Engineer: The target is the BEACH-type PH domain of human lipopolysaccharide-responsive and beige-like anchor protein. The site spans several strands, an acidic loop and part of a helix, and the binder is an antibody Fv.

Target sequence: NLAGPVSLSTPAQLVAPSVVVKGTLSVTSSELYFEVDEEDPNFKKIDPKILAYTEGLHGKWLFTEIRSIFSRRYLLQNTALEIFMANRVAVMFNFPDPATVKKVVNYLP

Starting binder: VH: QVQLVQSGAEVKKPGASVKVSCKASGYTFTSYWMNWVRQATGQGLEWMGWMSPRFGLTGYAQKFQGRVTMTRNTSISTAYMELSSLRSEDTAVYYCARQGSKSDPDTWHALIVWGQGTTVTVSS VL: QSVLTQPPSVSAAPGQKVTISCSGSSSINDDSYVYWYQQLPGTAPKLLIYSNDKRPSGIPDRFSGSKSGTSATLGITGLQTGDEADYYCGTSDLIVSNERVFGGGTKLTVL

The predicted pose of the binder on its target:
């Protein structure tokens, strides 16, 4: 049950319909991980019942679940990726700068 | 008060393994990545790897691949580094060091809080 | 071993200025951040500079850092005898190995 070695990790934001939270995105040869920064003041404001339902907004996705990836603008910057999963779920991540997005794309399927 | 307290000194024979612990307090253990760095007597710092407590993700320095395992027990806020097939060259002080904020590009890679160090001596 | 090169030692008198270089053509680039650590005798390392030129809270402004091209520099002004220590530069490689690299260290002697 061990993931392969992590190839890239970067600070990122998870952009969800009702909340934007900061954290770190990690990419392996076969999996994508997002870890929320639980000390982020914006995270601390989130209703605990919402966090329980969403498992704290942390996430793990297999590359085999990914169907498509699109470059997106976020706050008028070309710094986001929207990732569509096999189960009709989409997740959007915003990165610190366009150079970081470019690096991340190189490690995704 | 953020603090990392490591286990005590170890003496080992070549071929054995050692497991060093690093107990964290004063912060949410799963919110920060942990690194391990060693230093042989009179030598410089040598990075061994990092471990993310939330998912147990790891990244090991190439030199230690196959010999090092970094784990954690989140219920007691403790990180572990195990080094196997010990040699005399592994004699060193081993440090745990907490990385910066997961979400801050400026501090993310910095090793901000360090444990006191654990001396491991490998002698026959 | 080190892909970051530092002078093995530097020295200066109290009150003077010293600089410590750190060079690494493969380890210092636009995609890396340089950090500096101070290690006083018998103690664990302590972060002095992060993100090339920024100081953590509690580090006096007589410590400064810079990065240019494939080199970085730690500057220390107003030297004090308590600054006698080993100084290490470090970088992280984010692209392939996700690996941290430290320089070999520089021993500062205050005469």
């Amino acid at each position: 049950n061990l993931a392969g070695p992590v190839s890239l990790s970067t600070p990122a934001q998870l952009v969800a319909p009702s909340v934007v939270v900061k954290g770190t995105l990690s990419v392996t040869s076969s999996e994508l991980y997002f870890e929320v920064d639980e000390e982020d003041p914006n995270f601390k404001k989130i209703d605990p019942k919402i966090l329980a339902y969403t498992e704290g907004l942390h996430g793990k996705w297999l590359f085999t679940e990914i169907r498509s990836i699109f470059s997106r603008r976020y706050l008028l910057q070309n710094t986001a990726l929207e990732i569509f999963m096999a189960n009709r779920v989409a997740v959007m991540f915003n990165f610190p700068d366009p150079a970081t997005v470019k690096k991340v794309v190189n490690y995704l399927p | 008060q953020v603090q990392l307290v490591q286990s005590g000194a170890e003496v080992k024979k070549p071929g054995a393994s050692v497991k060093v612990s690093c107990k964290a307090s004063g912060y949410t253990f799963t919110s920060y990545w942990m690194n391990w760095v060693r230093q042989a007597t009179g030598q410089g710092l040598e990075w061994m790897g990092w471990m993310s407590p939330r998912f147990g993700l790891t990244g090991y320095a190439q030199k230690f691949q196959g010999r090092v395992t970094m784990t954690r027990n989140t219920s007691i806020s403790t990180a572990y580094m195990e080094l196997s097939s010990l040699r005399s060259e592994d004699t060193a002080v081993y440090y745990c060091a907490r990385q910066g904020s997961k979400s801050d590009p400026d501090t993310w890679h910095a090793l901000i809080v360090w444990g006191q160090g654990t001396t491991v001596t490998v002698s026959s | 071993q080190s892909v970051l090169t530092q002078p093995p030692s530097v020295s200066a008198a109290p009150g003077q200025k010293v600089t410590i270089s750190c060079s690494g053509s493969s380890s210092i680039n636009d995609d890396s951040y340089v950090y500096w650590y101070q290690q006083l005798p018998g103690t664990a390392p302590k972060l002095l500079i992060y993100s090339n030129d920024k100081r953590p809270s509690g580090i006096p402004d007589r410590f400064s850092g810079s990065k240019s091209g494939t080199s970085a520099t730690l500057g220390i002004t107003g030297l004090q005898t308590g600054d006698e220590a080993d100084y290490y530069c470090g970088t992280s490689d984010l692209i392939v190995s996700n690996e941290r690299v430290f320089g070999g260290g520089t021993k500062l002697t205050v005469l």

Analyst: The structures and binding outcomes here are all computed, with no measurements behind them. H: and L: mark the binder's heavy and light chains, and unprefixed residues belong to the target. Numbering runs sequentially along each chain, not by an antibody scheme.

Engineer: How would binding shift with H:Lys102Met in CDR-H3?

Analyst: It is predicted to strengthen slightly. Lysine forms a salt bridge with Glu35 and a backbone hydrogen bond to Thr24. Methionine gives up both and simply rests against Glu35 and Asp37, so the contacts don't explain the gain. This candidate becomes the template, the best design so far, on which further mutations are made.

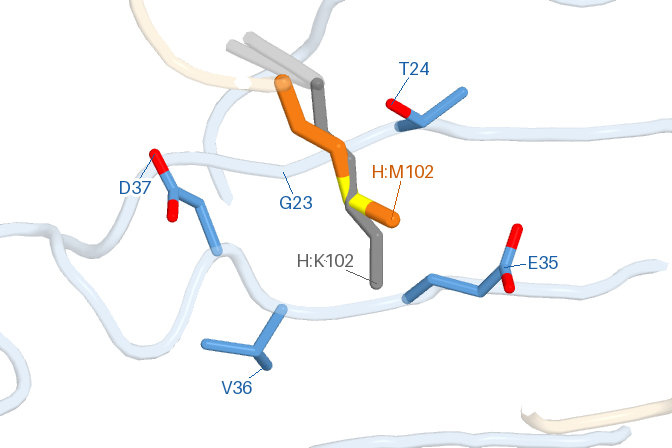
H:Lys102Met near Thr24, Glu35 and Asp37, with the old side chain gray, the new one orange and target residues blue. Each close-up shows one of several predicted models, with close polar atoms joined by dashes; a bond that most other predictions lack is treated as absent in the text.

Engineer: Is a candidate with H:Tyr32Arg, H:Arg54Tyr and L:Ser97Ala a tighter or looser binder than the template?

Analyst: Tighter, by prediction. In CDR-H1, H:Arg32 replaces a hydrogen bond to Glu39 with salt bridges to Asp37 and Glu39, a plausible match for the acidic loop. In CDR-H2, H:Tyr54 loses arginine's bridge to Glu38 but lies against Glu35 and His58. L:Ala97 in CDR-L3 makes no lasting contact. No mutation can take sole credit, and all three enter the template.

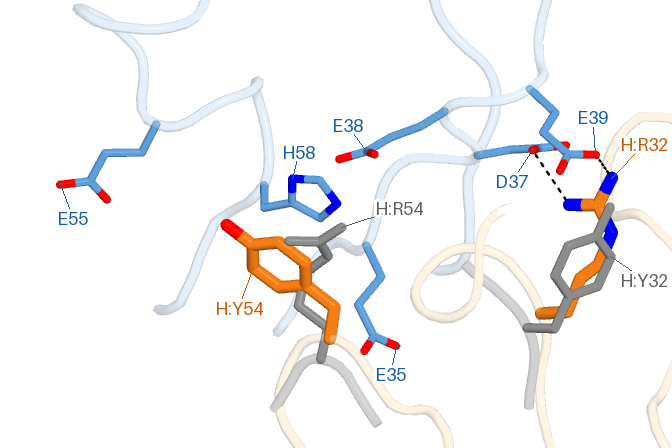
H:Arg54Tyr and H:Tyr32Arg with Glu35, Asp37, Glu38, Glu39 and His58.

Engineer: Are H:Ser52Phe, H:Tyr54Asn and L:Val96Ile expected to increase affinity?

Analyst: No, a large decrease is expected. H:Ser52 in CDR-H2 hydrogen-bonds to Glu35, whereas phenylalanine only presses against it, perhaps crowding a charged group that needs a polar partner. H:Asn54 adds a hydrogen bond to His58 and L:Ile96 meets Tyr107, but H:Thr28 loses its hold on Glu39.

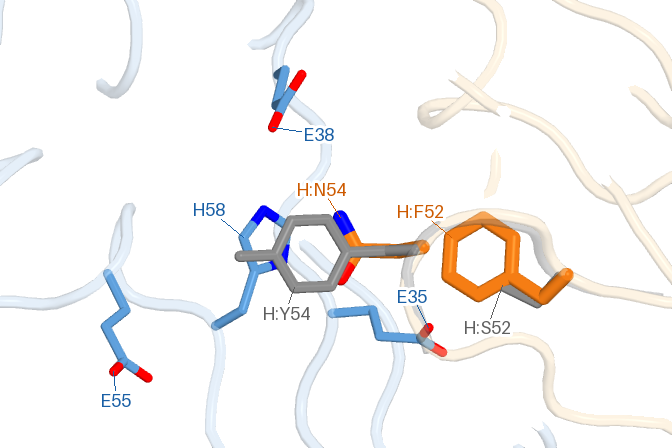
H:Tyr54Asn and H:Ser52Phe beside Glu35 and His58.

Engineer: Is H:Phe55Ser a favourable change for binding?

Analyst: No, it is predicted to be strongly unfavourable. This CDR-H2 ring nestles among Tyr33, Glu35, His58, Gly59 and Lys60. Serine offers only a hydrogen bond to Glu35, and the binder shifts position. That suggests the ring's broad surface anchors the loop.

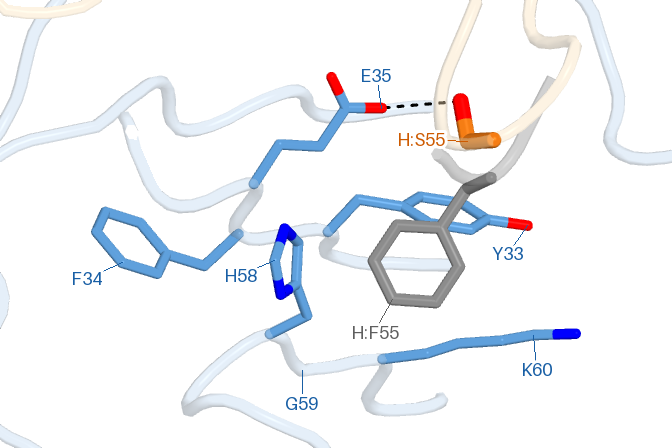
H:Phe55Ser among Tyr33, Glu35, His58, Gly59 and Lys60.

Engineer: Does a candidate with H:Trp33Gly, H:Ser103Tyr and L:Ile95Leu outperform the template?

Analyst: No, they are predicted to perform alike, so the template stays. Glycine removes CDR-H1's packing against Ser9 and Thr24. In CDR-H3, H:Tyr103 trades hydrogen bonds to Asp37 for contact with Pro11, Ala12, Gln13 and Lys22. L:Leu95 leaves the Leu8 to Thr10 strand for Thr100, keeping Lys103. Gains and losses may cancel.

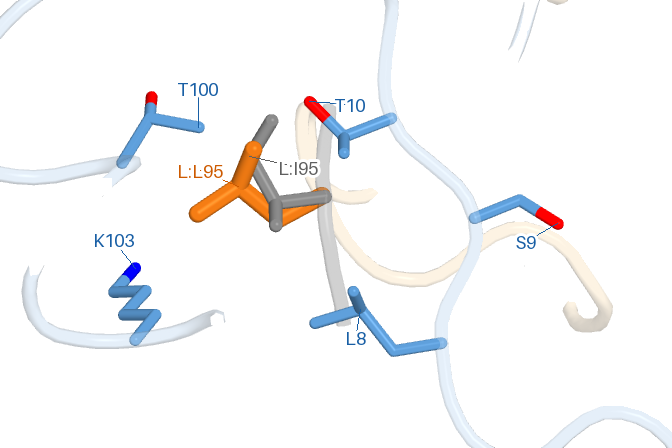
L:Ile95Leu with Leu8, Ser9, Thr10, Thr100 and Lys103.

Engineer: Describe the change in predicted affinity from H:Trp108Phe, L:Ile95Asn and L:Asn98Ser.

Analyst: Predicted affinity probably falls. The smaller H:Phe108 in CDR-H3 keeps Pro11 but loses Thr24. L:Asn95 retains Leu8 while giving up Thr10, Lys103 and the backbone pairing with Ser9, so a polar side chain may fit poorly there. L:Ser98 loses only a glancing contact with Ser9.

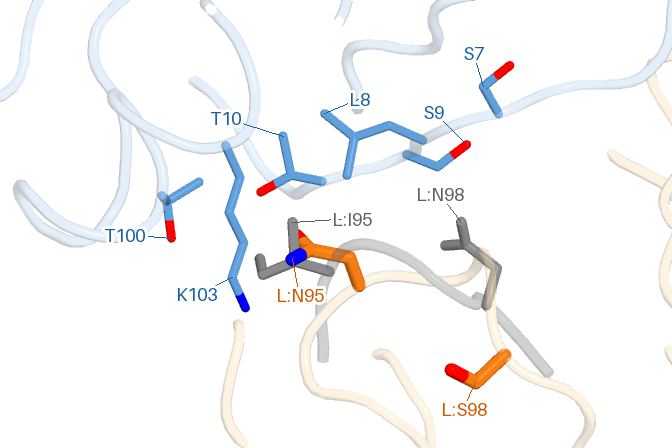
L:Ile95Asn and L:Asn98Ser near Leu8, Ser9, Thr10 and Lys103.

Engineer: How would binding shift with H:Thr58Leu, H:Ser103Arg and L:Ile95Leu?

Analyst: It is predicted to stay about level, and the template stands. H:Leu58 in CDR-H2 keeps the bond to Val6, which involves only backbone atoms. H:Arg103 swaps hydrogen bonds to Asp37 for a salt bridge, and L:Leu95 this time preserves the pairing with Ser9. Similar interactions largely replace the old ones.

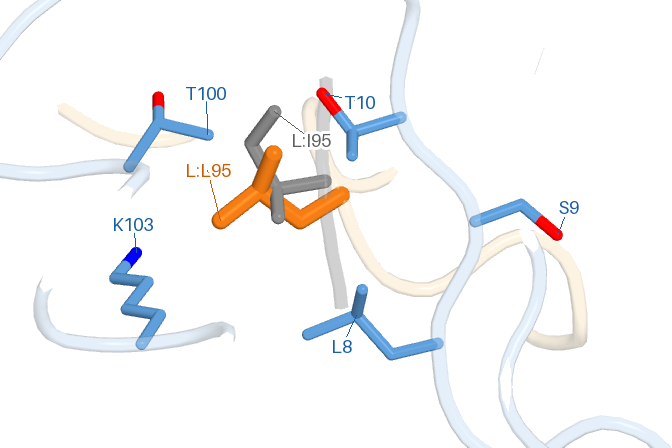
L:Ile95Leu beside Leu8, Ser9, Thr100 and Lys103.

Engineer: Do H:Arg32Asn, H:Tyr54Gln and H:Met102Lys make a tighter or looser binder?

Analyst: Looser, as modelled. Neutral H:Asn32 loses the salt bridges to Asp37 and Glu39, and the binder sits differently. H:Gln54 still touches Glu35 and His58, and H:Lys102 regains its bridge to Glu35. Losing the charge beside the acidic loop is a plausible cause, though it isn't isolated.

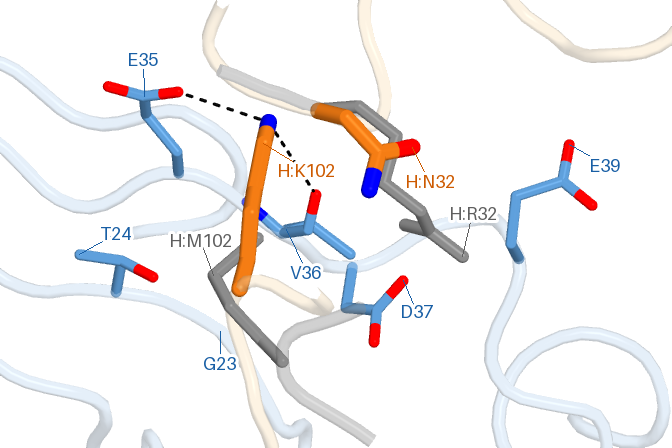
H:Met102Lys and H:Arg32Asn with Thr24, Glu35, Asp37 and Glu39.

Engineer: Is H:Ser101Arg in CDR-H3 expected to increase affinity?

Analyst: No real change is expected, and it isn't kept. A hydrogen bond to Asp37 becomes a salt bridge, but H:Arg32 loses its own bridge to that residue. The arginines may be competing for the same carboxylate.

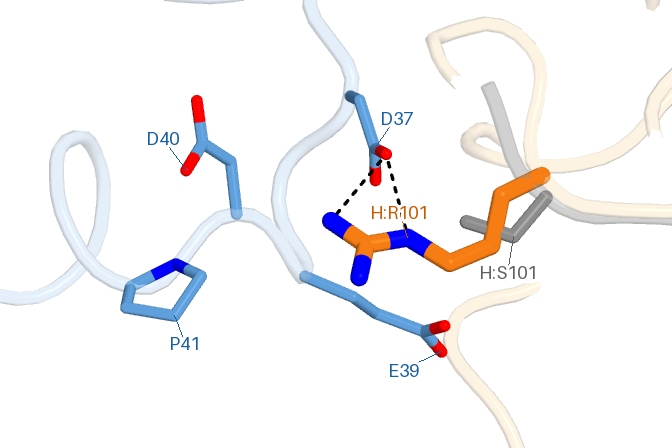
H:Ser101Arg near Asp37, Glu39 and Asp40.

Engineer: Is L:Asp31Glu in CDR-L1 favourable?

Analyst: It is predicted to be neutral, so the template stays. Aspartate only grazes Lys103 in this template, while the longer glutamate forms a salt bridge. The bridge may add little if it is exposed to water, and some heavy-chain contacts with Thr24 and Glu35 rearrange.

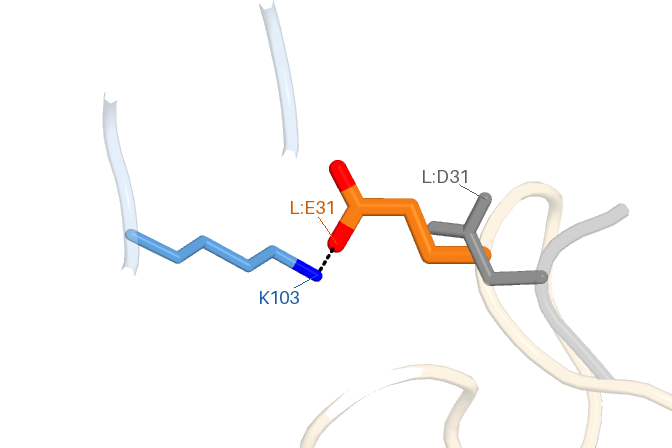
L:Asp31Glu beside Lys103.

Engineer: Does a candidate with H:Trp50Ile, H:Leu57Asn and L:Ile95Thr outperform the template?

Analyst: No, it is predicted to underperform. H:Trp50 and H:Leu57 in CDR-H2 both cover Val6, and neither replacement does, although asparagine hydrogen-bonds to the Gly4 backbone. L:Thr95 exchanges the Leu8 packing and Ser9 pairing for hydrogen bonds to Thr10 and Lys103. The new polar contacts apparently don't repay the lost hydrophobic ones.

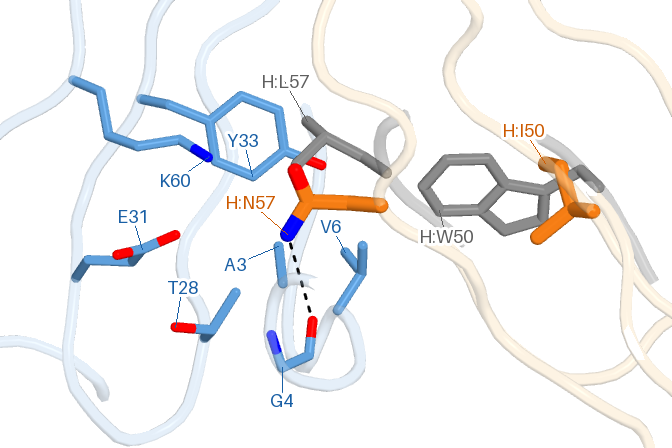
H:Leu57Asn and H:Trp50Ile with Ala3, Gly4, Val6 and Tyr33.

Engineer: What happens to predicted affinity with H:Tyr27Asn, H:Ser52Met and H:Leu57Thr?

Analyst: Predicted affinity falls sharply. H:Met52 leans on Tyr33 and Glu35 without serine's hydrogen bond. H:Thr57 bonds to Tyr33 but leaves Val6, H:Asn27 in CDR-H1 loses a faint contact with Glu39, and the binder moves. A bulky replacement for H:Ser52 again accompanies a large loss, which hints at limited room.

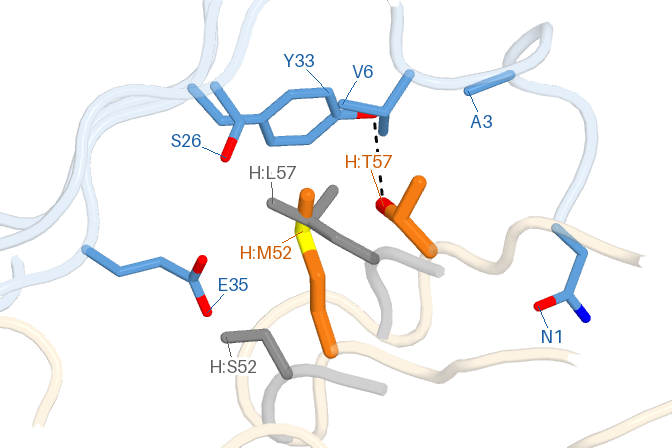
H:Leu57Thr and H:Ser52Met near Val6, Tyr33 and Glu35.

Engineer: How would binding shift with H:Trp108Phe, H:His109Arg and L:Asn52Asp?

Analyst: It is predicted to strengthen slightly. In CDR-H3, H:Arg109 hydrogen-bonds to the side chain and backbone of Ser9, where histidine has no stable contact. H:Phe108 holds both Pro11 and Thr24 here, and L:Asp52 in CDR-L2 stays off the interface. Arginine's reach may explain the gain, but the three mutations come together, and all join the template.

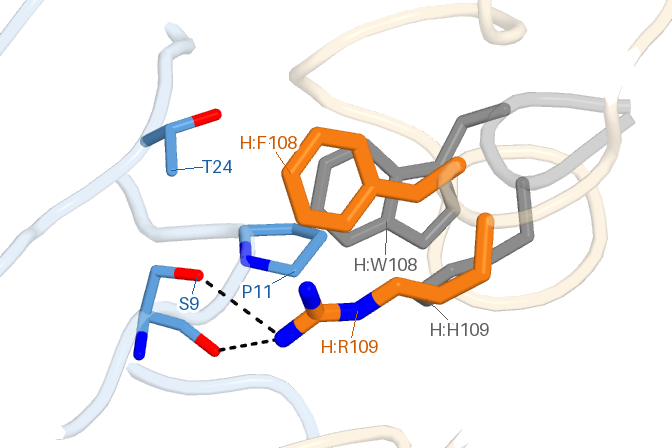
H:Trp108Phe and H:His109Arg with Ser9, Pro11 and Thr24.

Engineer: Is the H:Phe55Leu candidate tighter or looser than that template?

Analyst: Looser, by prediction. Leucine keeps Tyr33 and Glu35 but no longer reaches His58, Gly59 or Lys60. Taken with the serine result, this suggests that being hydrophobic isn't enough, and that the ring's size and flat shape matter.

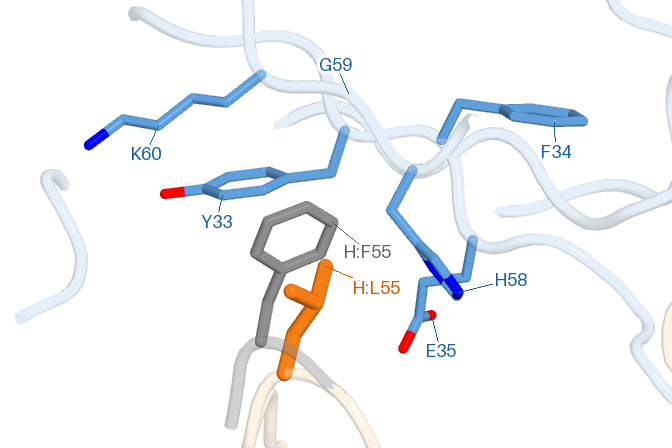
H:Phe55Leu among Tyr33, Glu35, His58, Gly59 and Lys60.

Engineer: Are H:Thr28Asn, H:Met102Ser and H:Phe108Leu expected to increase affinity?

Analyst: No, a decrease is expected. In CDR-H1, H:Asn28 gives up threonine's packing and hydrogen bonds with Glu39 for a bond to Glu38. H:Ser102 touches Gly23 instead of Thr24 and Glu35, and H:Leu108 keeps Pro11 but also loses Thr24. Thinner cover over Thr24 and the lost Glu39 bonds could both contribute.

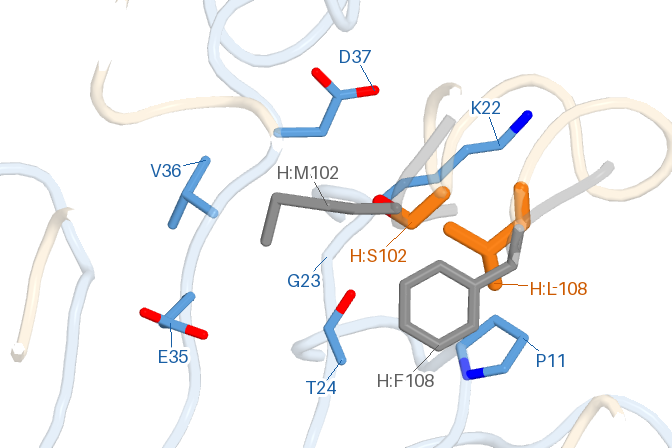
H:Met102Ser and H:Phe108Leu near Pro11, Gly23, Thr24 and Glu35.

Engineer: Is the combination of H:Tyr54Arg, H:Asp104Ser and H:Arg109Ala favourable?

Analyst: No, it is predicted to be unfavourable. Alanine cannot make H:Arg109's hydrogen bonds to Ser9. H:Arg54 recovers its salt bridge to Glu38 and hydrogen bond to His58, but H:Thr28 lets go of Glu39. H:Ser104, like aspartate, merely brushes Pro11. The result fits a useful role for H:Arg109 without proving it.

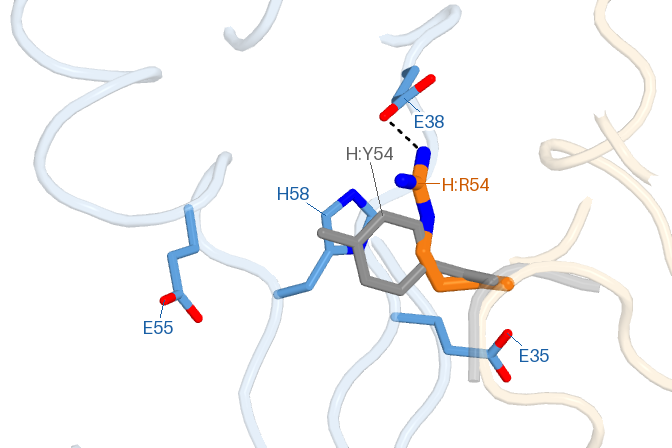
H:Tyr54Arg beside Glu35, Glu38 and His58.

Engineer: Which design comes out best overall?

Analyst: The current template, which carries H:Tyr32Arg, H:Arg54Tyr, H:Lys102Met, H:Trp108Phe, H:His109Arg, L:Asn52Asp and L:Ser97Ala. It is predicted to bind far better than the starting design, and its interface is modelled with confidence.

Final binder: VH: QVQLVQSGAEVKKPGASVKVSCKASGYTFTSRWMNWVRQATGQGLEWMGWMSPYFGLTGYAQKFQGRVTMTRNTSISTAYMELSSLRSEDTAVYYCARQGSMSDPDTFRALIVWGQGTTVTVSS VL: QSVLTQPPSVSAAPGQKVTISCSGSSSINDDSYVYWYQQLPGTAPKLLIYSDDKRPSGIPDRFSGSKSGTSATLGITGLQTGDEADYYCGTSDLIVANERVFGGGTKLTVL

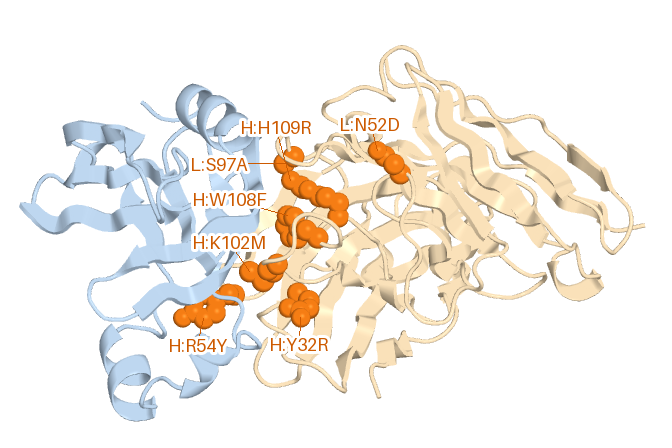
The whole final complex, with the target pale blue, the binder pale orange and side chains that differ from the start as orange spheres.

Engineer: What does this target want from a binder?

Analyst: The predictions most clearly favour an aromatic ring at H:Phe55, spanning Tyr33, Glu35 and His58 to Lys60, since both smaller replacements do worse on their own. Methionine is also slightly preferred to lysine at H:102.

The remaining preferences come from combined mutations and are less certain. The predictions favour a small hydrogen-bond donor at H:Ser52 for Glu35, and large hydrophobic side chains at H:Trp50 and H:Leu57 over Val6. The acidic loop suits positive H:Arg32 with polar H:Thr28 nearby. Around Ser9 and Pro11, they favour aromatic H:Phe108, the long donor H:Arg109, and isoleucine or leucine at L:95.

They argue against adding bulk at H:52, shrinking H:55 or exchanging hydrophobic packing for small polar groups. An added salt bridge, whether to the already engaged Asp37 or to Lys103, brings no predicted gain by itself.